Researcher: A histidine on a helix near the C-terminus marks this site on an arsenate reductase family protein from Undibacterium. The binder is a helical minibinder of 86 residues.

Target sequence: MTITIYHNPRCSKSRETLALAEAIASNQQRQLIVVEYLKQPLNEDELRHLWQQTGESLDAFVRTSEEEFATNNLSLADADKVFSAMAVAPKLMQRPVVVVDGRAVICRPPEKIHSLFAEAV

Starting binder: DRELRALREEAKRKIRLAADLLAEAPMSPEEVAAASAAFQQVIFGGARELRATKDPEEKRRIYRGLLAELDAMIDFFRLINRLRRQ

In silico complex, binder last:
């Protein structure tokens, strides 16, 4: 059983979520996997899968305010183009994302991480 | 066991509600850390007790206790939101 966090160390919400994930992993004796997705980018298929695991609309998963969204002429109506762009411009991905047992949550605010453990009961 | 499934679904619903309320509560970082730790202890403690028994009657008792703890947390977060929200 693992907790995976897609982490950006320069993002305060990502750092706060990592601290919660570390405490949870220690308390539950789970392995914590930290993926710095800006250094180890997800490919298009992995991004699509992660998005599906969140159950969120695409607009929640994509940072549409990023310059690369405009400069690549992206539209939320064309999800394939969004994921292709995100694979080469990973700053387009919303963060942090935490995955437990095939379910993912965008932890904005960080405390949303707790909802991932409802299935434990 | 239909009742056991209903209790489980209610517990899951309250965990998700408590997480949302905690996320919205106007609390200091130190208060959030303490509430988060307590919340995880409630979830983890309940899960551990449920794993320790196969008796459906004992599981129902454990769920009812868990629901009471979650209700107390939900009530507390709602109170904080009401008293500190402007």

Modeller: That residue is the target's His114, which meets binder helices 1 and 2. Nothing here comes from an experiment: structures and effects on binding are all computed.

Researcher: Binder Pro26 sits in a loop, with no lasting target contact. How would Pro26 to Lys change the interaction?

Modeller: It likely wouldn't change predicted binding. The lysine finds no steady partner either, which is probably why. The starting design remains the running best.

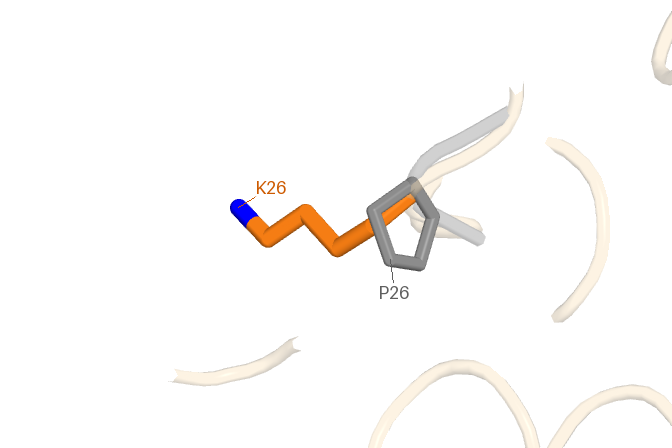
Pro26 to Lys, with the old side chain gray and the new one orange; target residues, blue in close-ups, are too distant to appear here. The close-ups each come from a single predicted structure, whose polar contacts are dashed; only those that persist from model to model count as bonds in the text.

Researcher: On binder helix 1, Ala19 rests against target His114 and Ser115, and Leu22 against target Glu111. Is Ala19 to Tyr with Leu22 to His better, worse or a tie?

Modeller: Far worse, in the prediction. The binder can no longer be placed reliably. Tyrosine may be too large for the alanine's space, but either mutation could be responsible.

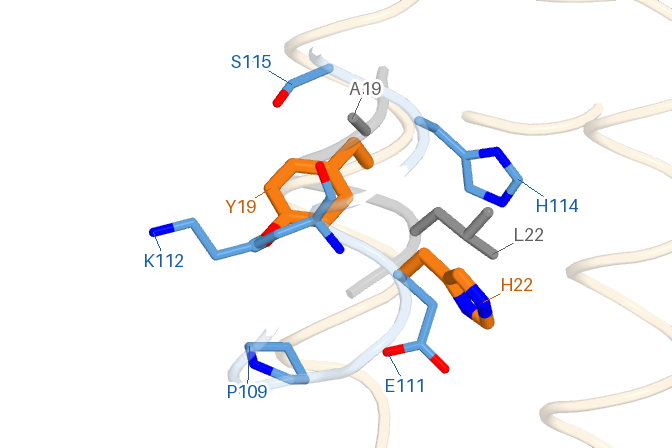
Ala19 to Tyr and Leu22 to His, with target Glu111, His114 and Ser115.

Researcher: Arg8, on binder helix 1, forms a salt bridge with target Glu119, touches target Val121 and hydrogen-bonds to its backbone. Binder Ala11 grazes that valine. Tell me whether Arg8 to Phe with Ala11 to Leu affects binding.

Modeller: It seems to: predicted binding weakens sharply, and no dependable complex emerges. Phenylalanine cannot replace arginine's polar bonds, though crowding by the leucine could also matter.

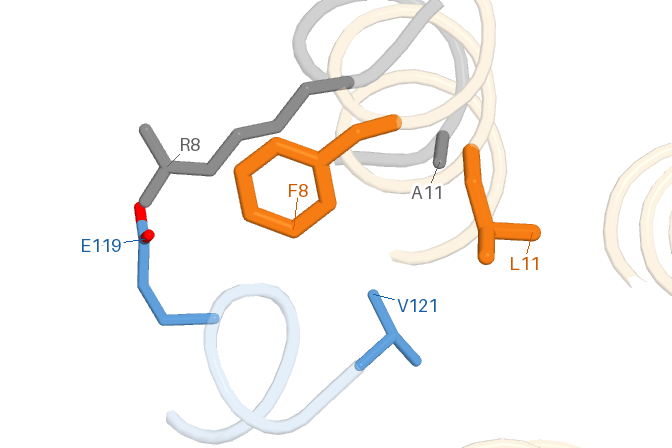
Arg8 to Phe and Ala11 to Leu, with target Glu119 and Val121.

Researcher: Phe39, on binder helix 2, lies against target His114. How would Phe39 to Lys change the interaction?

Modeller: It would weaken it greatly, by the prediction, leaving the binder's placement uncertain. A charged group is probably costly in a spot that a nonpolar ring fills.

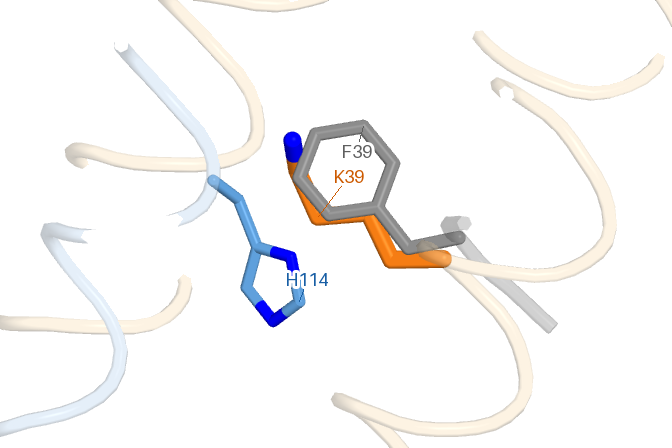
Phe39 to Lys, with target His114.

Researcher: Next door, binder Gln40 touches target Ile24 and His114 and hydrogen-bonds to the histidine. Would you call Gln40 to Ala better, worse or a tie?

Modeller: Much worse, as modelled. Alanine only brushes target His114, which also loses its contact with binder Ala19 and its hydrogen bond with binder Ser36. Position 40 seems to need length to reach the target and keep nearby contacts seated.

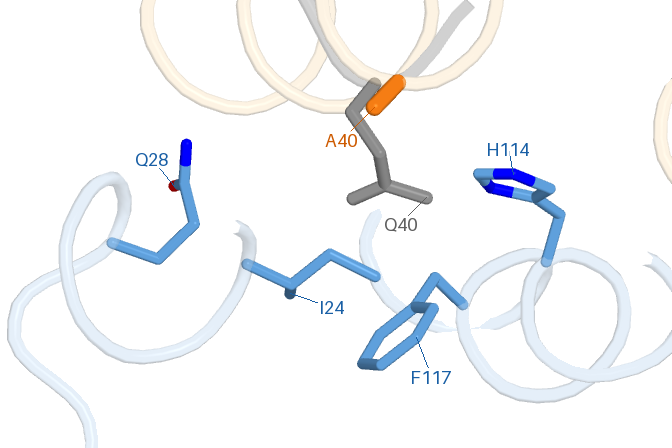
Gln40 to Ala, with target Ile24, Gln28, His114 and Phe117.

Researcher: Binder Leu22 contacts target Glu111, while Ser36 on binder helix 2 hydrogen-bonds to target His114. Does Leu22 to Ile with Ser36 to Ala affect binding?

Modeller: It appears to: computed binding is far weaker. The isoleucine still meets target Glu111, but the alanine merely skims target Leu20 and His114. Neither binder position 36 nor Gln40 now hydrogen-bonds to that histidine. This is a plausible cause, although the isoleucine's share cannot be separated.

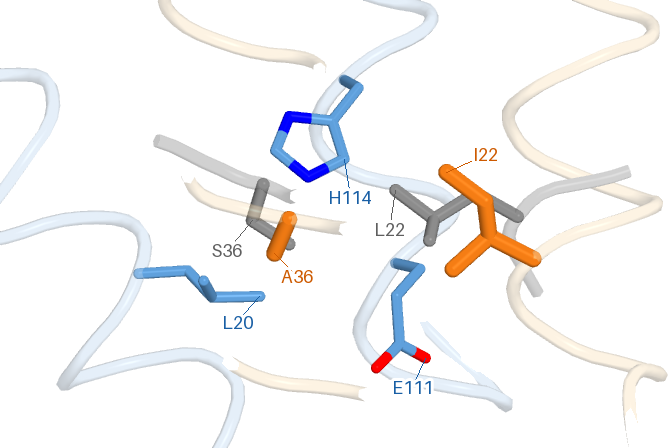
Leu22 to Ile and Ser36 to Ala, with target Leu20, Glu111 and His114.

Researcher: Back at binder Phe39, whose ring meets target His114, what would Phe39 to Met do to the interaction?

Modeller: It would strengthen it, in the prediction, and this variant becomes the running best. Methionine keeps the contact with target His114, although binder Gln40 loses its hydrogen bond there. A flexible nonpolar chain may fit the histidine better than a rigid ring, without lysine's charge.

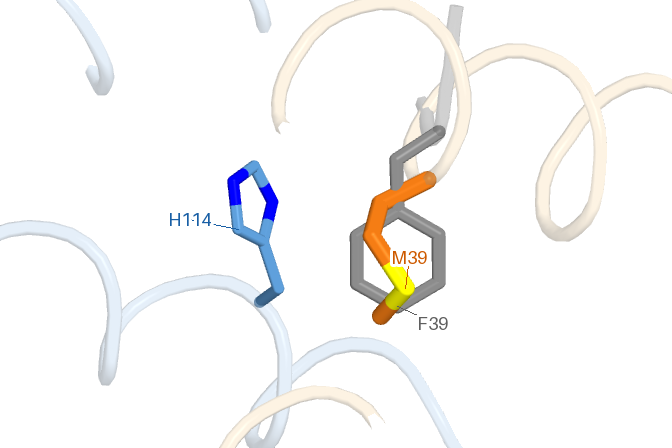
Phe39 to Met, with target His114.

Researcher: In this running best, Phe44 on binder helix 2 nestles among target Ile24, Gln28, Phe117 and Ala120. Is Phe44 to Gln better, worse or a tie?

Modeller: Worse, by a wide predicted margin. Of those partners, only target Gln28 remains. A polar amide is probably a poor substitute for a ring in this largely hydrophobic patch.

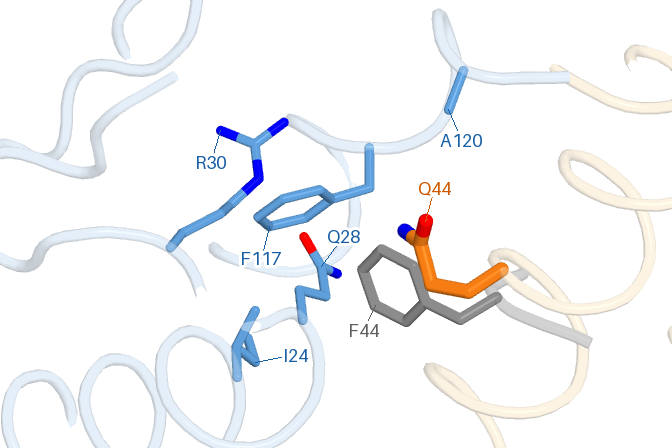
Phe44 to Gln, with target Ile24, Gln28, Phe117 and Ala120.

Researcher: The binder's Ala23, on helix 1, touches Pro109 in a target loop. Tell me whether Ala23 to Tyr affects binding.

Modeller: It seems to: modelled binding falls steeply. Tyrosine still touches the proline, but binder Ala19 loses target His114 and Ser115. Binder Arg16 also moves away from the like-charged target Arg103, apparently too little to compensate. The large ring may lever helix 1 away from the surface.

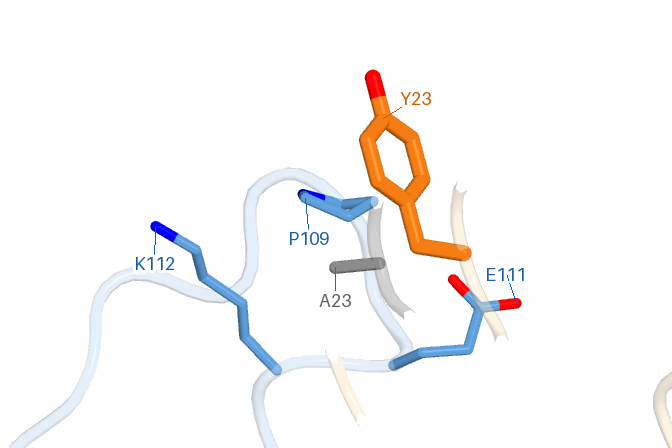
Binder Ala23 to Tyr, with target Pro109, Glu111 and Lys112.

Researcher: How would Phe44 to Tyr change the interaction, given that binder ring's contacts with target Ile24, Gln28, Phe117 and Ala120?

Modeller: It is predicted to weaken it greatly. Like glutamine, tyrosine keeps only target Gln28. Being aromatic is apparently not enough: the added hydroxyl may be too polar or too bulky for the patch.

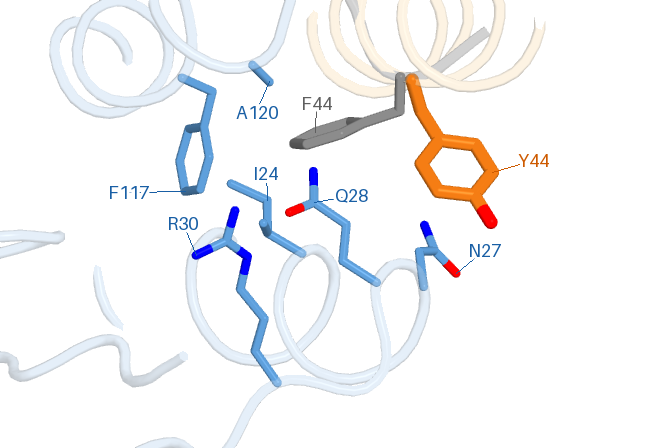
Phe44 to Tyr, with target Ile24, Gln28, Phe117 and Ala120.

Researcher: Binder Ala11 only just reaches target Val121. Is Ala11 to Glu better, worse or a tie?

Modeller: Far worse, as computed, with no trustworthy binding arrangement. So slight an original contact doesn't explain that. One possibility is repulsion from the acidic end of the target chain.

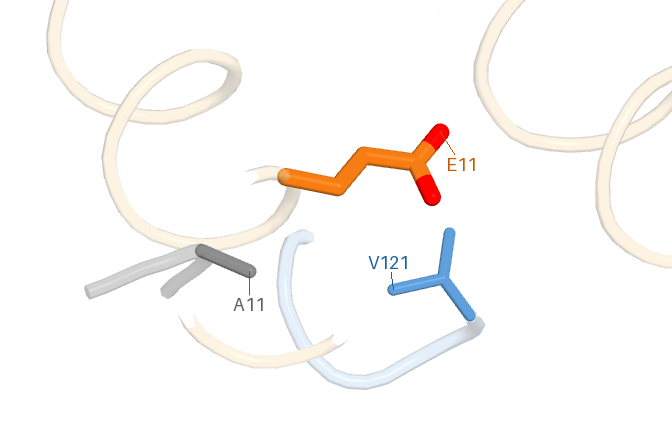
Ala11 to Glu, with target Val121.

Researcher: Binder Ala19 sits against target His114 and Ser115. Does Ala19 to Gly affect binding?

Modeller: It seems to: predicted binding weakens. Glycine gives up both contacts and makes only glancing contact with target Glu111. The alanine's methyl group probably fills a small space, and glycine may also loosen the helix.

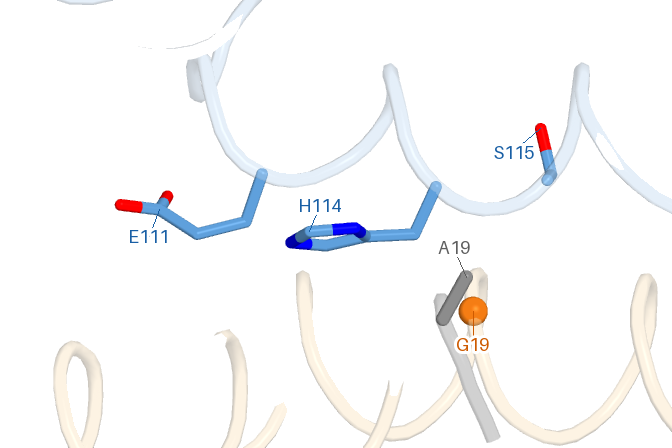
Ala19 to Gly, with target Glu111, His114 and Ser115.

Researcher: Binder Ser36 hydrogen-bonds to target His114. How would Ser36 to Asn change the interaction?

Modeller: It would strengthen it, as modelled, so Asn36 joins Met39 in the running best. Asparagine keeps the hydrogen bond and adds packing against target Leu20 and His114, while binder Arg16 gains contact with target Ser115. The slightly longer side chain seems to fill more space while still satisfying the histidine.

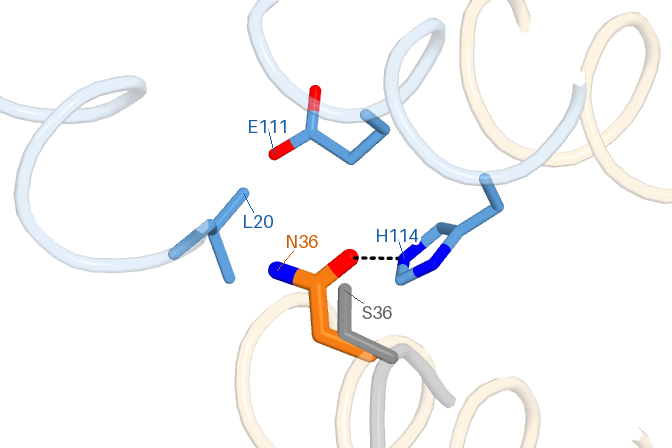
Ser36 to Asn, with target Leu20, Glu111 and His114.

Researcher: Binder Arg8 now hydrogen-bonds to the backbones of target Glu119 and Val121, alongside its salt bridge and valine contact. Binder Ala11 still grazes the valine. Is Arg8 to Val with Ala11 to Tyr better, worse or a tie?

Modeller: Much worse, by the prediction, and the complex has no reliable structure. Valine's side chain can make none of those polar bonds, and tyrosine may crowd the target's tail. Neither effect is isolated.

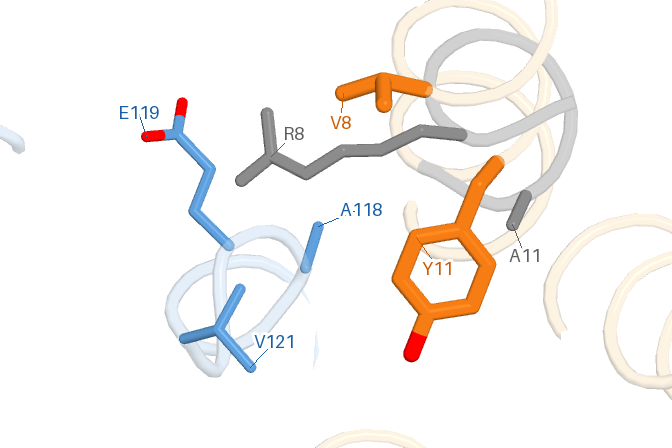
Arg8 to Val and Ala11 to Tyr, with target Ala118, Glu119 and Val121.

Researcher: Binder Asn36 touches target Leu20 and His114 and hydrogen-bonds to the latter. Tell me whether Asn36 to His affects binding.

Modeller: It appears to: expected binding drops a long way. The new histidine keeps the hydrogen bond and target Leu20, but leans on target Glu111 instead of His114. That glutamate trades binder Val32 for binder Ala23. Binder Ala19 loses target Ser115, and binder Gln40 loses target His114. The ring probably shifts the interface, so a hydrogen bond alone is insufficient.

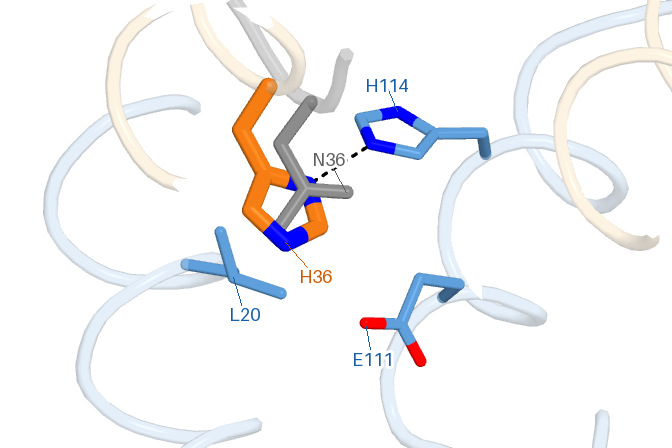
Asn36 to His, with target Leu20, Glu111 and His114.

Researcher: Binder Gln40 lies against target Ile24 and His114, while Glu58 on binder helix 3 has no stable target contact. How would Gln40 to Met with Glu58 to Lys change the interaction?

Modeller: They would strengthen it, in the prediction, and both enter the running best. The methionine settles against the target's Ala23 and Ile24, while the lysine has no regular partner on the target. A long nonpolar chain plausibly suits that surface, which alanine is too short to reach, but the gain belongs to the pair.

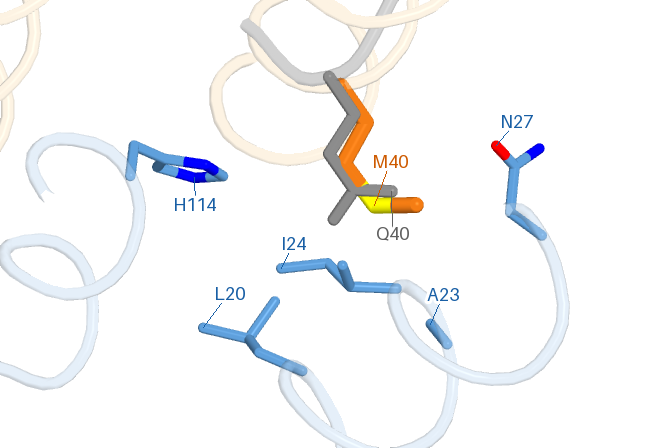
Gln40 to Met, with target Leu20, Ala23, Ile24 and His114.

Researcher: Which design comes out best overall?

Modeller: The one carrying Ser36 to Asn, Phe39 to Met, Gln40 to Met and Glu58 to Lys. It is predicted to bind far better than the start, and its interface is modelled with confidence.

Final binder: DRELRALREEAKRKIRLAADLLAEAPMSPEEVAAANAAMMQVIFGGARELRATKDPEKKRRIYRGLLAELDAMIDFFRLINRLRRQ

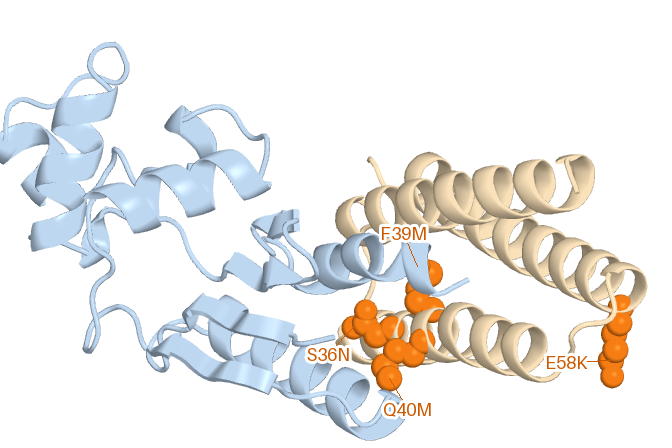
The final complex, with the target pale blue, the binder pale orange and the side chains that differ from the start as orange spheres.

Researcher: What does this target want from a binder?

Modeller: Around target His114, the predictions favor a compact hydrogen-bonding asparagine at binder position 36, a flexible nonpolar methionine at 39 and alanine at 19. Toward target Ile24 they favor a long side chain at binder position 40, and phenylalanine at 44 for the patch extending to target Phe117 and Ala120.

At the target's tail, the best model pairs binder Arg8, Lys12 and Arg16 with target Glu119, and surrounds target Val121 with binder Ile15, Leu50, Tyr63 and Leu66, though no variant isolates those contributions.

On the binder, the predictions argue against lysine at 39, polar groups at 44, shortening 19 or 40, bulky rings at 23 or 36, and glutamate at 11.